A nanobody against an archaeal VapC toxin

An arginine on a helix of the target marked the binding site, a positive charge on a surface otherwise rich in glutamate and aspartate. The target was a VapC family toxin of a type II toxin-antitoxin system from Candidatus Pacearchaeota archaeon, possibly one domain of it, and the binder was a nanobody of 115 residues. All structures and binding outcomes described here were computed, and none was measured.

Target sequence: MEIEMVFLDSSFIISYINKRDNNHNLALKIMAKILSGNYGRICLSDYVFSECATIFFKIFKDIKKTEIICRKLKEDMSFYIDKDIFEETFEIFIEQKNTKLSFVDCSIITLMRKNNINYLATFDKDFNEIDGIKVVS

Starting nanobody: QVQLVESGGGLVQAGGSLRLSCAASGFTRSRHYRAWYRQAPGKEREWVAAIGGSGSSTKYADSVKGRFTISRDNAKNTVYLQMNSLKPEDTAVYYCYVGSLKEYWGQGTQVTVSA

Backbone model:
């Protein structure tokens, strides 16, 4: 039995963890839907982890707090960017015309396509322009 | 405009082999993620196999592992699916796929495996 996954991007994760974030309450609602079994399990990549770790240290200025958050986040880390994923991500990144997705955002698209993941938790509206991705709301 | 053209389908007896091809045109680059999907009558389209941009990484659905091999020729912008030890349950329309910012699909090629 295949388990359907929800990919988390940095914008969603930051909003979920940072109580001062404008989208914190919405992120809590969306995570509750995910965890209630409406979807499969959550996942993220080393690239997303890297962005989050950097930002959480900047926000909290406390390495012990950052460590605790990062250790929990690592439990859901399912994907690493290898050379094929990197090259495919670059192709997507340079194809952009009407979107302003970061390289990390493009790596999410690459990983989702390669792993048949259809759902993304994000607050970046540019993902609404991407074929085959359903943003959890 | 982008076109994906599948070929190589047909009728084959169980235990037989077929090789599918998917030629892509209209792309400026050839290192996109490529995959094969299939759809049997009355069923949803399902993923079968995928290959990374360089051809060094491949992935297969459990139902086809050890029987199917995906490969690519980036100079010809063509992807292949070698299907061995075919079973009646492999009967489907096979579609090729290119994953970029947009998703591109071929028109499909019929594979029929008789008992």
């Amino acid at each position: 039995m295949e388990i359907e996954m929800v990919f988390l991007d940095s914008s969603f994760i930051i909003s979920y963890i940072n109580k001062r974030d404008n989208n914190h309450n919405l992120a809590l609602k969306i995570m509750a839907k995910i965890l209630s079994g409406n979807y499969g399990r959550i996942c993220l990549s080393d690239y997303v982890f890297s962005e989050c770790a950097t930002i959480f240290f900047k926000i909290f200025k406390d390495i012990k707090k950052t460590e605790i958050i990062c250790r929990k986040l690592k439990e859901d880390m399912s994907f690493y960017i290898d050379k094929d994923i990197f090259e495919e991500t670059f192709e997507i990144f340079i194809e952009q015309k009407n979107t302003k997705l970061s390289f990390v955002d493009c790596s999410i698209i690459t990983l989702m396509r390669k792993n048949n993941i259809n759902y993304l938790a994000t607050f970046d509206k540019d993902f609404n322009e991407i074929d085959g991705i359903k943003v959890v709301s | 405009q982008v076109q994906l053209v599948e070929s190589g389908g047909g009728l084959v007896q169980a235990g037989g082999s077929l090789r599918l091809s998917c030629a892509a045109s209209g792309f400026t680059r050839s290192r996109h993620y490529r995959a094969w999907y299939r759809q049997a009558p009355g069923k949803e389209r399902e993923w079968v196999a995928a290959i990374g941009g360089s051809g060094s990484s491949t992935k297969y659905a459990d139902s086809v592992k050890g029987r199917f091999t995906i490969s690519r020729d980036n100079a010809k912008n063509t992807v292949y699916l070698q299907m061995n030890s075919l079973k009646p349950e492999d009967t489907a329309v096979y579609y090729c796929y290119v994953g970029s910012l947009k998703e591109y699909w071929g028109q499909g090629t019929q594979v029929t495996v008789s008992a």

Residues are numbered sequentially along each chain, not by an antibody scheme. In the starting model, the nanobody's CDR1 lay against target Glu91 and Glu95, CDR2 against Asp84, and CDR3 against that arginine, Arg113. Every mutation was in the nanobody, and each mutant was built from and compared with the reference, the best design up to that point.

The first mutant combined Gly55Gln and Ser57Arg in CDR2 with Leu101Ser in CDR3. Gly55 had grazed target Asp84, the Ser57 backbone had hydrogen-bonded to it, and Leu101 had nestled against target Ile92, Glu95, Gln96 and Ile130. The mutant was predicted to bind far worse, with no reliable placement on the target. Loss of the leucine's nonpolar bulk was a plausible cause, but the mutations could not be separated.

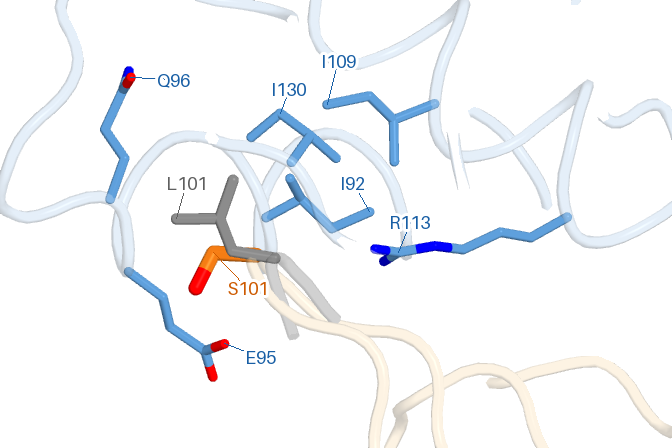
Leu101Ser near target Ile92, Glu95, Gln96 and Ile130, with the old side chain gray, the new one orange and target residues blue. These views use one predicted model apiece and draw its polar contacts as dashes; the text goes by what most predictions agree on, which may be fewer bonds.

Ser57Arg was next paired with Ser100His and Leu101Val. Besides the contacts of Ser57 and Leu101, this involved Ser100, whose backbone had hydrogen-bonded to target Arg113. The computed verdict was greatly reduced binding, again without a credible complex. Valine may have been too short, or either larger residue too bulky.

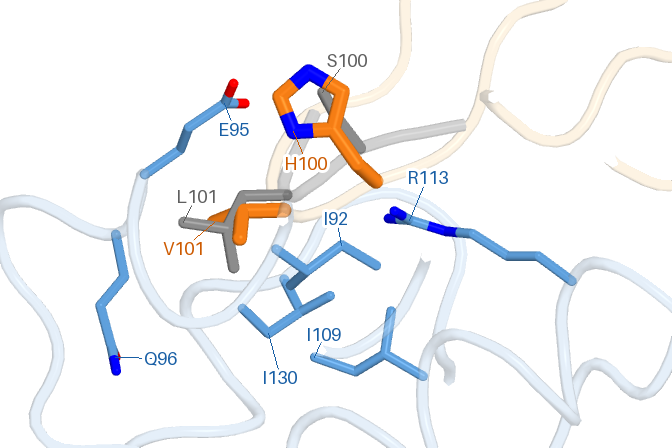
Leu101Val and Ser100His near target Ile92, Glu95, Arg113 and Ile130.

Another mutant carried His32Arg and Tyr33Leu in CDR1, together with Ser100Ala. His32 had hydrogen-bonded to target Glu95, Tyr33 had rested on Arg113 and Lys114 while bonding to the Arg113 backbone, and Ser100 had held Arg113 through its own backbone. This mutant performed better in the model and became the reference. Arg32 formed salt bridges with target Glu88 and Glu95, Leu33 packed against Glu88 and Lys114 with a backbone bond to Glu88, and Ala100 kept the bond to Arg113. Elsewhere, nanobody Glu103 lost its salt bridge to Arg113. A long cation among glutamates probably helped, although no single mutation could be credited.

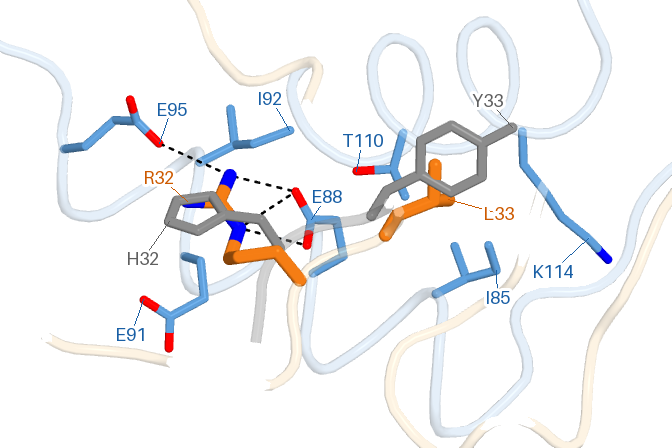
Tyr33Leu and His32Arg near target Glu88, Glu91, Glu95 and Lys114.

Glu103Ile replaced a CDR3 glutamate that had lain against target Asp131 and bonded to it through the backbone, despite their like charges. The mutant was predicted to associate less readily than the reference. Ile103 kept the backbone bond and packed against Arg113 and Asp131, while nanobody Tyr97 lost its hydrogen bond to Arg113. An acid near that arginine was apparently worth more than relief of the repulsion.

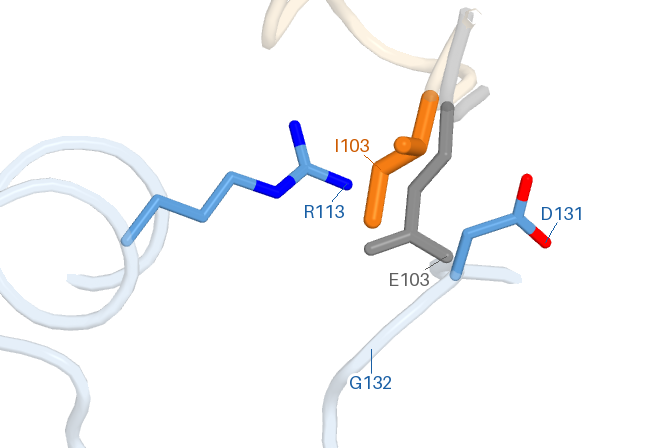
Glu103Ile near target Arg113, Asp131 and Gly132.

Gly99Pro altered a CDR3 residue that had only brushed target Glu88, Ile92 and Arg113. Predicted binding was far worse, and no dependable complex emerged. Proline restricts the backbone and lacks an amide hydrogen, so it may have denied the loop a shape that glycine allowed.

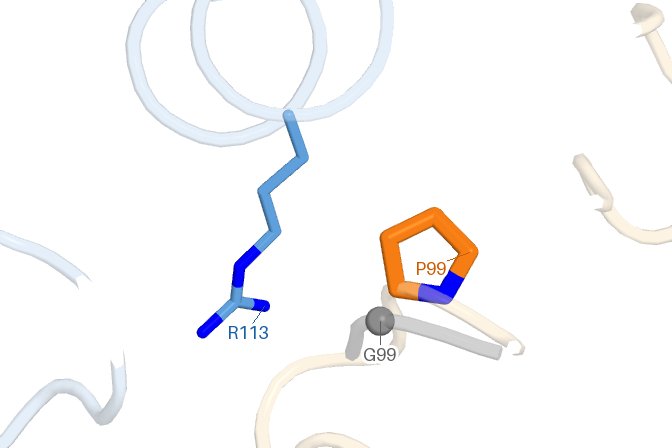
Gly99Pro near target Arg113.

Ser54Lys and Ser56Gly in CDR2 were combined with Lys102Val in CDR3. Ser54 had hydrogen-bonded to target Asp84 through side chain and backbone, Ser56 had skimmed the same aspartate, and Lys102 had made slight contact with Asp131. The modelled verdict was sharply reduced binding, with no convincing placement. Removing the hydroxyl that held Asp84 was one possible cause among several.

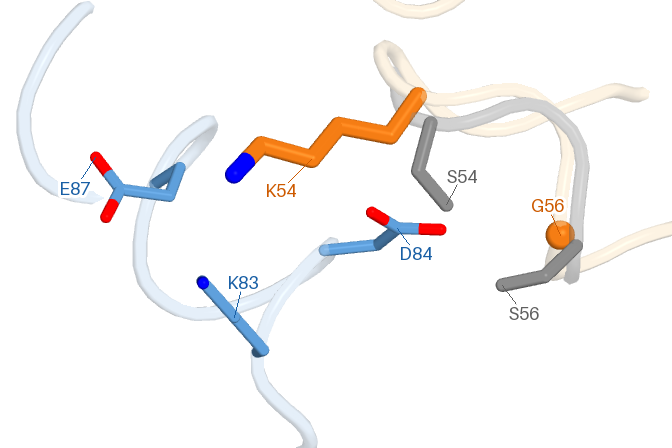
Ser54Lys and Ser56Gly near target Lys83, Asp84 and Glu87.

Ala100Ser restored the original residue where alanine had offered a backbone bond to target Arg113. The mutant outperformed the reference in the prediction and replaced it. Ser100 kept that bond and added a hydrogen bond to target Glu95, suggesting that a small polar side chain suited the spot. The earlier gain had therefore probably come from the CDR1 pair.

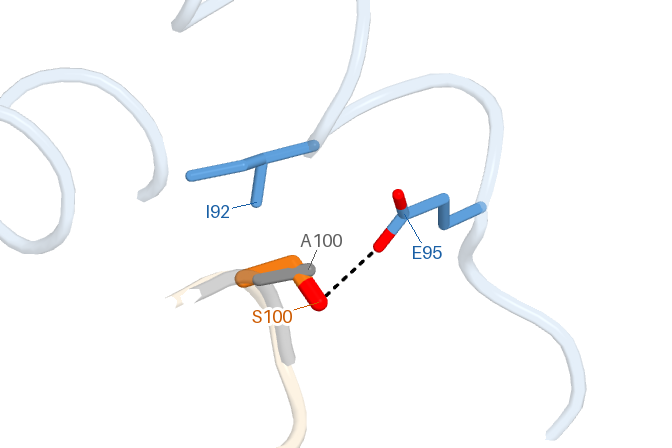
Ala100Ser near target Ile92 and Glu95.

Gly99Pro was then tried on this reference, where the glycine still lay lightly against target Glu88, Ile92 and Arg113. The mutant was expected to associate far less readily, and it found no trustworthy position. Serine next door evidently did not offset the presumed backbone strain.

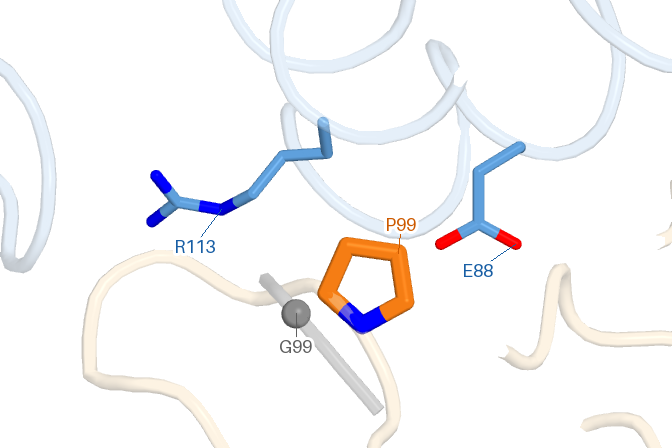
Gly99Pro near target Glu88 and Arg113.

Glu103Ala truncated a glutamate that by now had regained its salt bridge with target Arg113 and still touched Asp131. The mutant was predicted to bind far worse. Ala103 retained its packing and backbone bond with Asp131, but the salt bridge was gone, and nanobody Arg32 lost its own to Glu88. The acid may have helped to seat the whole binder.

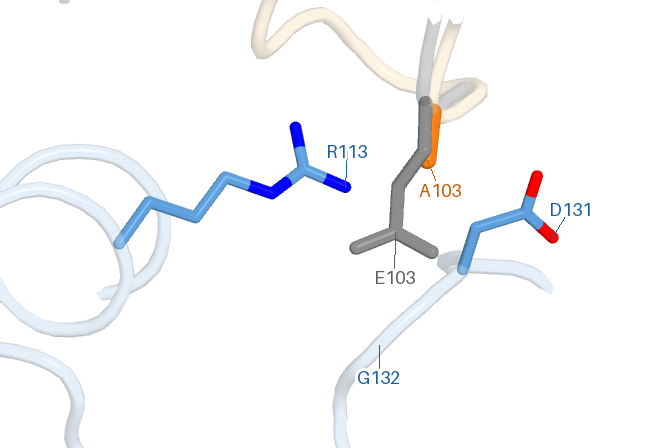
Glu103Ala near target Arg113, Asp131 and Gly132.

Arg32Phe exchanged the CDR1 arginine, which had bridged target Glu88 and Glu95 and packed against Glu91, for an aromatic ring. The computed result was reduced binding. Phe32 lay against Glu91, Ile92 and Glu95, but nonpolar contact seemed a poor substitute for charge pairing on so acidic a helix.

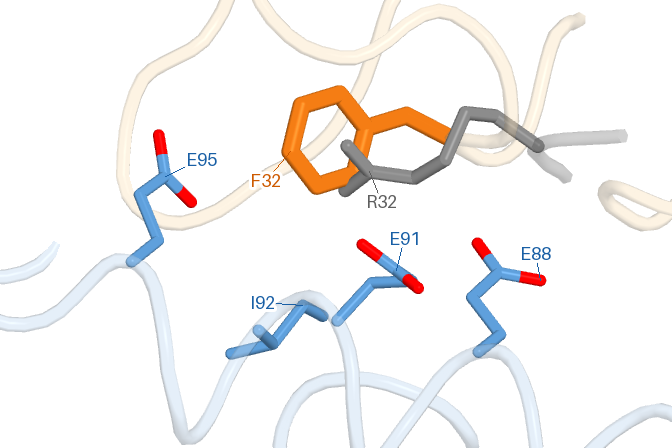
Arg32Phe near target Glu88, Glu91, Ile92 and Glu95.

Lys102Val was tested alone, at a lysine that had only marginal contact with target Arg113 and Asp131. It fared far worse than the reference in the model, yielding no reliable complex. Such slight contacts did not explain the result, but this mutation might by itself have accounted for its earlier triple mutant.

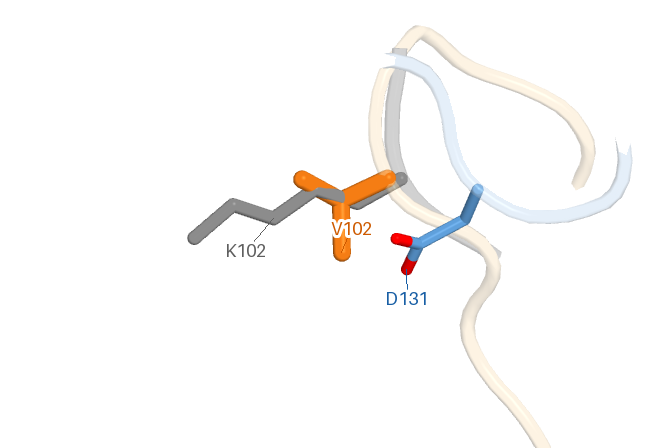
Lys102Val near target Asp131.

Ser57Lys lengthened a CDR2 residue that had hydrogen-bonded to target Lys114. Association was predicted to be much poorer. Lys57 formed a salt bridge with target Asp82 and packed against Asp84, but the Lys114 bond disappeared, as did the salt bridge from nanobody Arg29 to Glu91. A long cation beside Lys114 may have unsettled the fit, which would also agree with both Ser57Arg mutants.

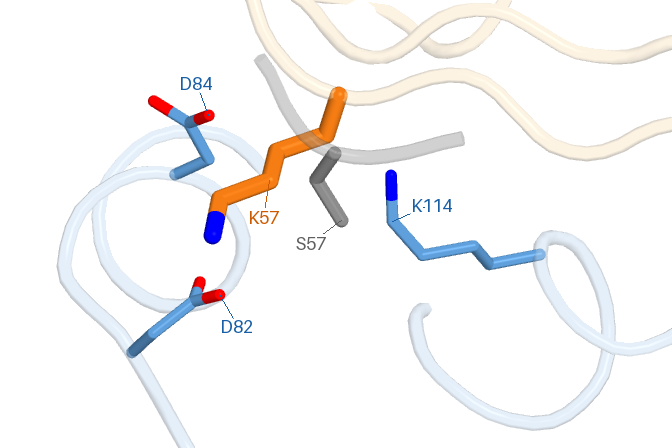
Ser57Lys near target Asp82, Asp84 and Lys114.

Ser100Thr added a methyl group to the serine that had bonded to target Glu95 and, through its backbone, to Arg113. The mutant was predicted to bind better and became the reference. Thr100 kept the Arg113 bond but not the one to Glu95, so that bond was evidently dispensable. The contacts did not explain the gain, though the branched side chain may have steadied the loop.

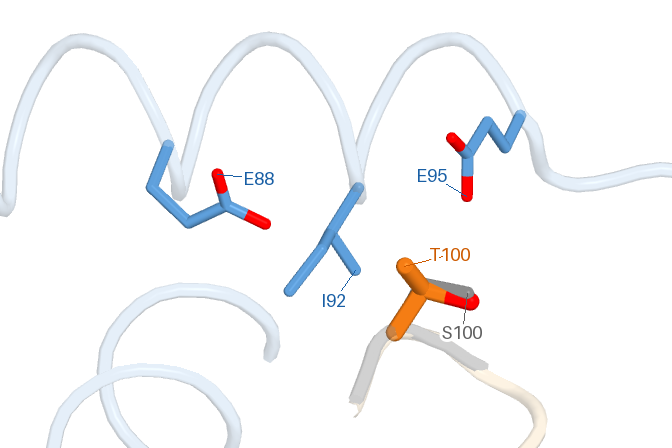
Ser100Thr near target Glu88, Ile92 and Glu95.

Leu101Pro changed the leucine that had packed against target Ile92, Glu95, Gln96 and Ile130 and shared a main-chain hydrogen bond with Asp131. The modelled verdict was greatly reduced binding. Pro101 packed only against Glu95, and nanobody Glu103 lost its salt bridge to Arg113. Like serine and valine, proline probably lacked the reach to fill this patch.

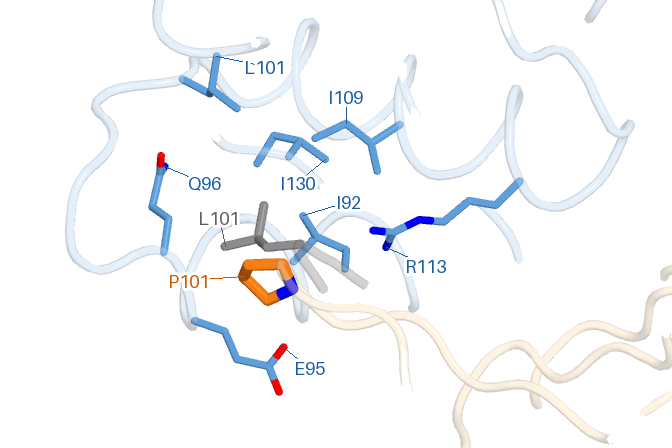
Leu101Pro near target Ile92, Glu95, Gln96 and Ile130.

Gly99Pro, Leu101Pro and Glu103Ala were then made together, altering the glycine's light touch, the leucine's packing and the glutamate's salt bridge to target Arg113. The mutant performed far worse in the prediction, and the nanobody shifted on the target. Pro99 packed against Glu88, Glu91 and Ile92, while Pro101 kept much of the leucine's packing but missed Ile130. The new contacts apparently could not repay the salt bridges lost by Ala103 and by nanobody Arg32.

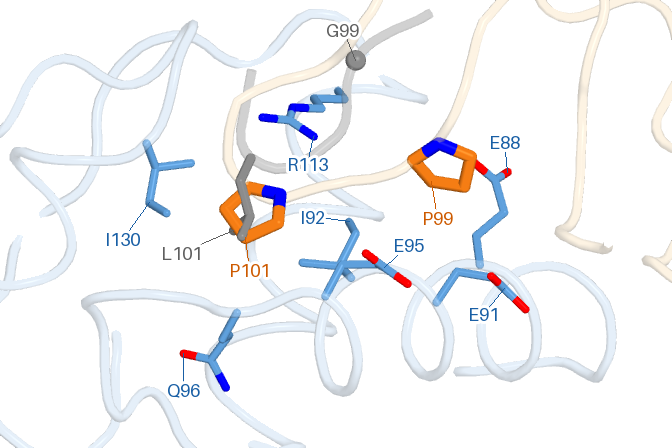
Leu101Pro and Gly99Pro near target Glu88, Glu91, Ile92, Glu95 and Ile130.

Glu103Ala was also made singly on the Thr100 reference, where the glutamate paired with target Arg113 and lay against Asp131. The mutant was expected to associate far less readily. Ala103 kept only its backbone bond to Asp131, and nanobody Ser57 let go of Asp82 and Asp84. The result again suggested that Arg113 needed an acidic partner.

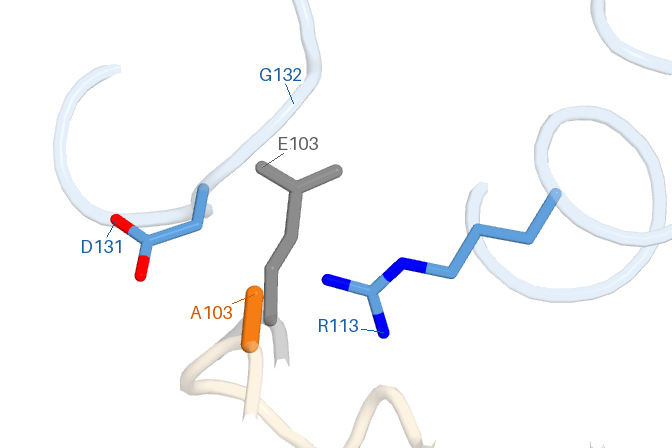
Glu103Ala near target Arg113, Asp131 and Gly132.

Gly99Pro was likewise made singly, the glycine still just skirting target Glu88, Ile92 and Arg113. Predicted binding was far worse. This time Pro99 was seen packing against Arg113, while nanobody Leu101 and Glu103 lost their backbone bonds to Asp131 and Glu103 lost its salt bridge. Proline thus appeared to disturb the loop beyond its own position.

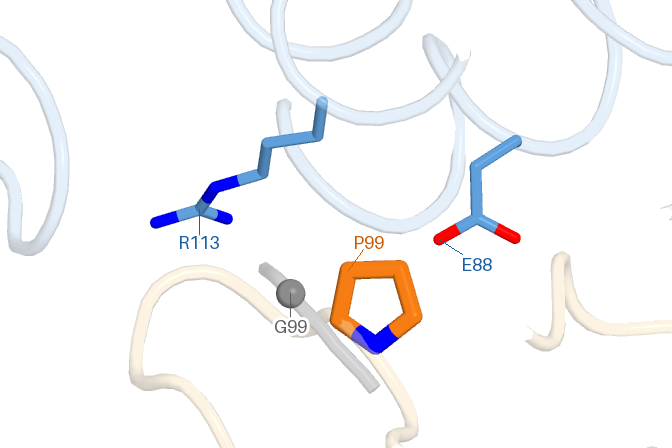
Gly99Pro near target Glu88 and Arg113.

Leu33Lys placed a charge at the CDR1 leucine that had packed against target Glu88 and Lys114, with a backbone bond to Glu88. The computed outcome was much weaker binding, with no credible complex. Repulsion from the target's Lys114 and nearby Arg113 may have outweighed any attraction to Glu88.

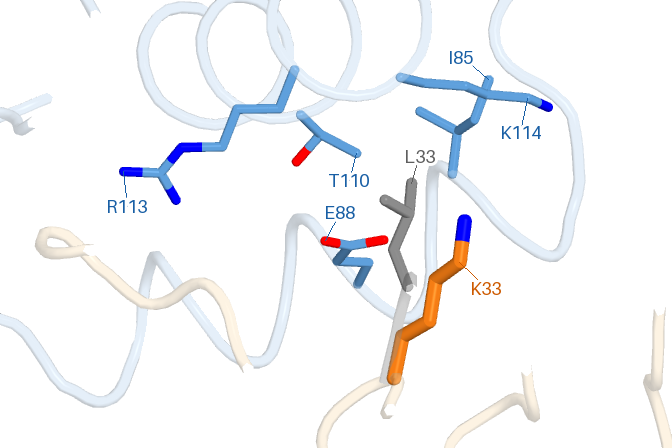
Leu33Lys near target Glu88, Arg113 and Lys114.

The best design overall was the Ser100Thr mutant, which differed from the start by His32Arg, Tyr33Leu and Ser100Thr. It was predicted to bind far better than the starting nanobody, although its modelled interface carried only moderate confidence.

Final nanobody: QVQLVESGGGLVQAGGSLRLSCAASGFTRSRRLRAWYRQAPGKEREWVAAIGGSGSSTKYADSVKGRFTISRDNAKNTVYLQMNSLKPEDTAVYYCYVGTLKEYWGQGTQVTVSA

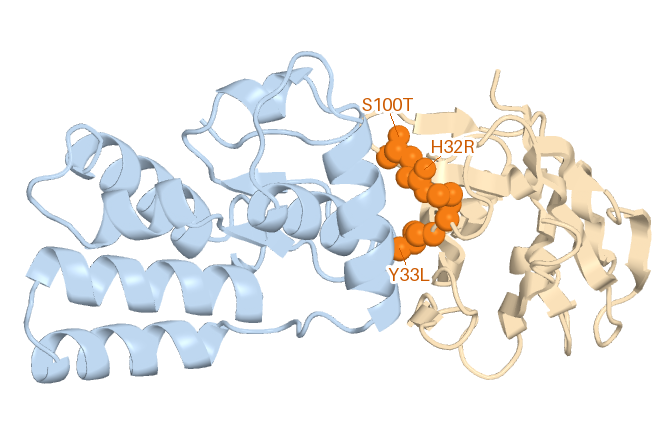
The whole final complex, with the target pale blue, the nanobody pale orange and the side chains that differ from the start as orange spheres.

The predictions favored a binder that answered each charged part of the site in turn. Nanobody Arg29 and Arg32 met the target's Glu88, Glu91 and Glu95, while Glu103 met Arg113. Leucine suited nanobody position 101, against target Ile92 and Ile130, and position 33, beside Lys114. Small hydroxyl-bearing residues served elsewhere, with Ser54 and Ser57 near target Asp84 and Asp82, and threonine preferred at position 100. Gly99 and Lys102 were best retained despite their modest contacts. The predictions disfavored proline at 99 or 101, an aromatic ring in place of Arg32, loss of the acid at 103, and positive charges at 33 or 57, close to the target's Lys114.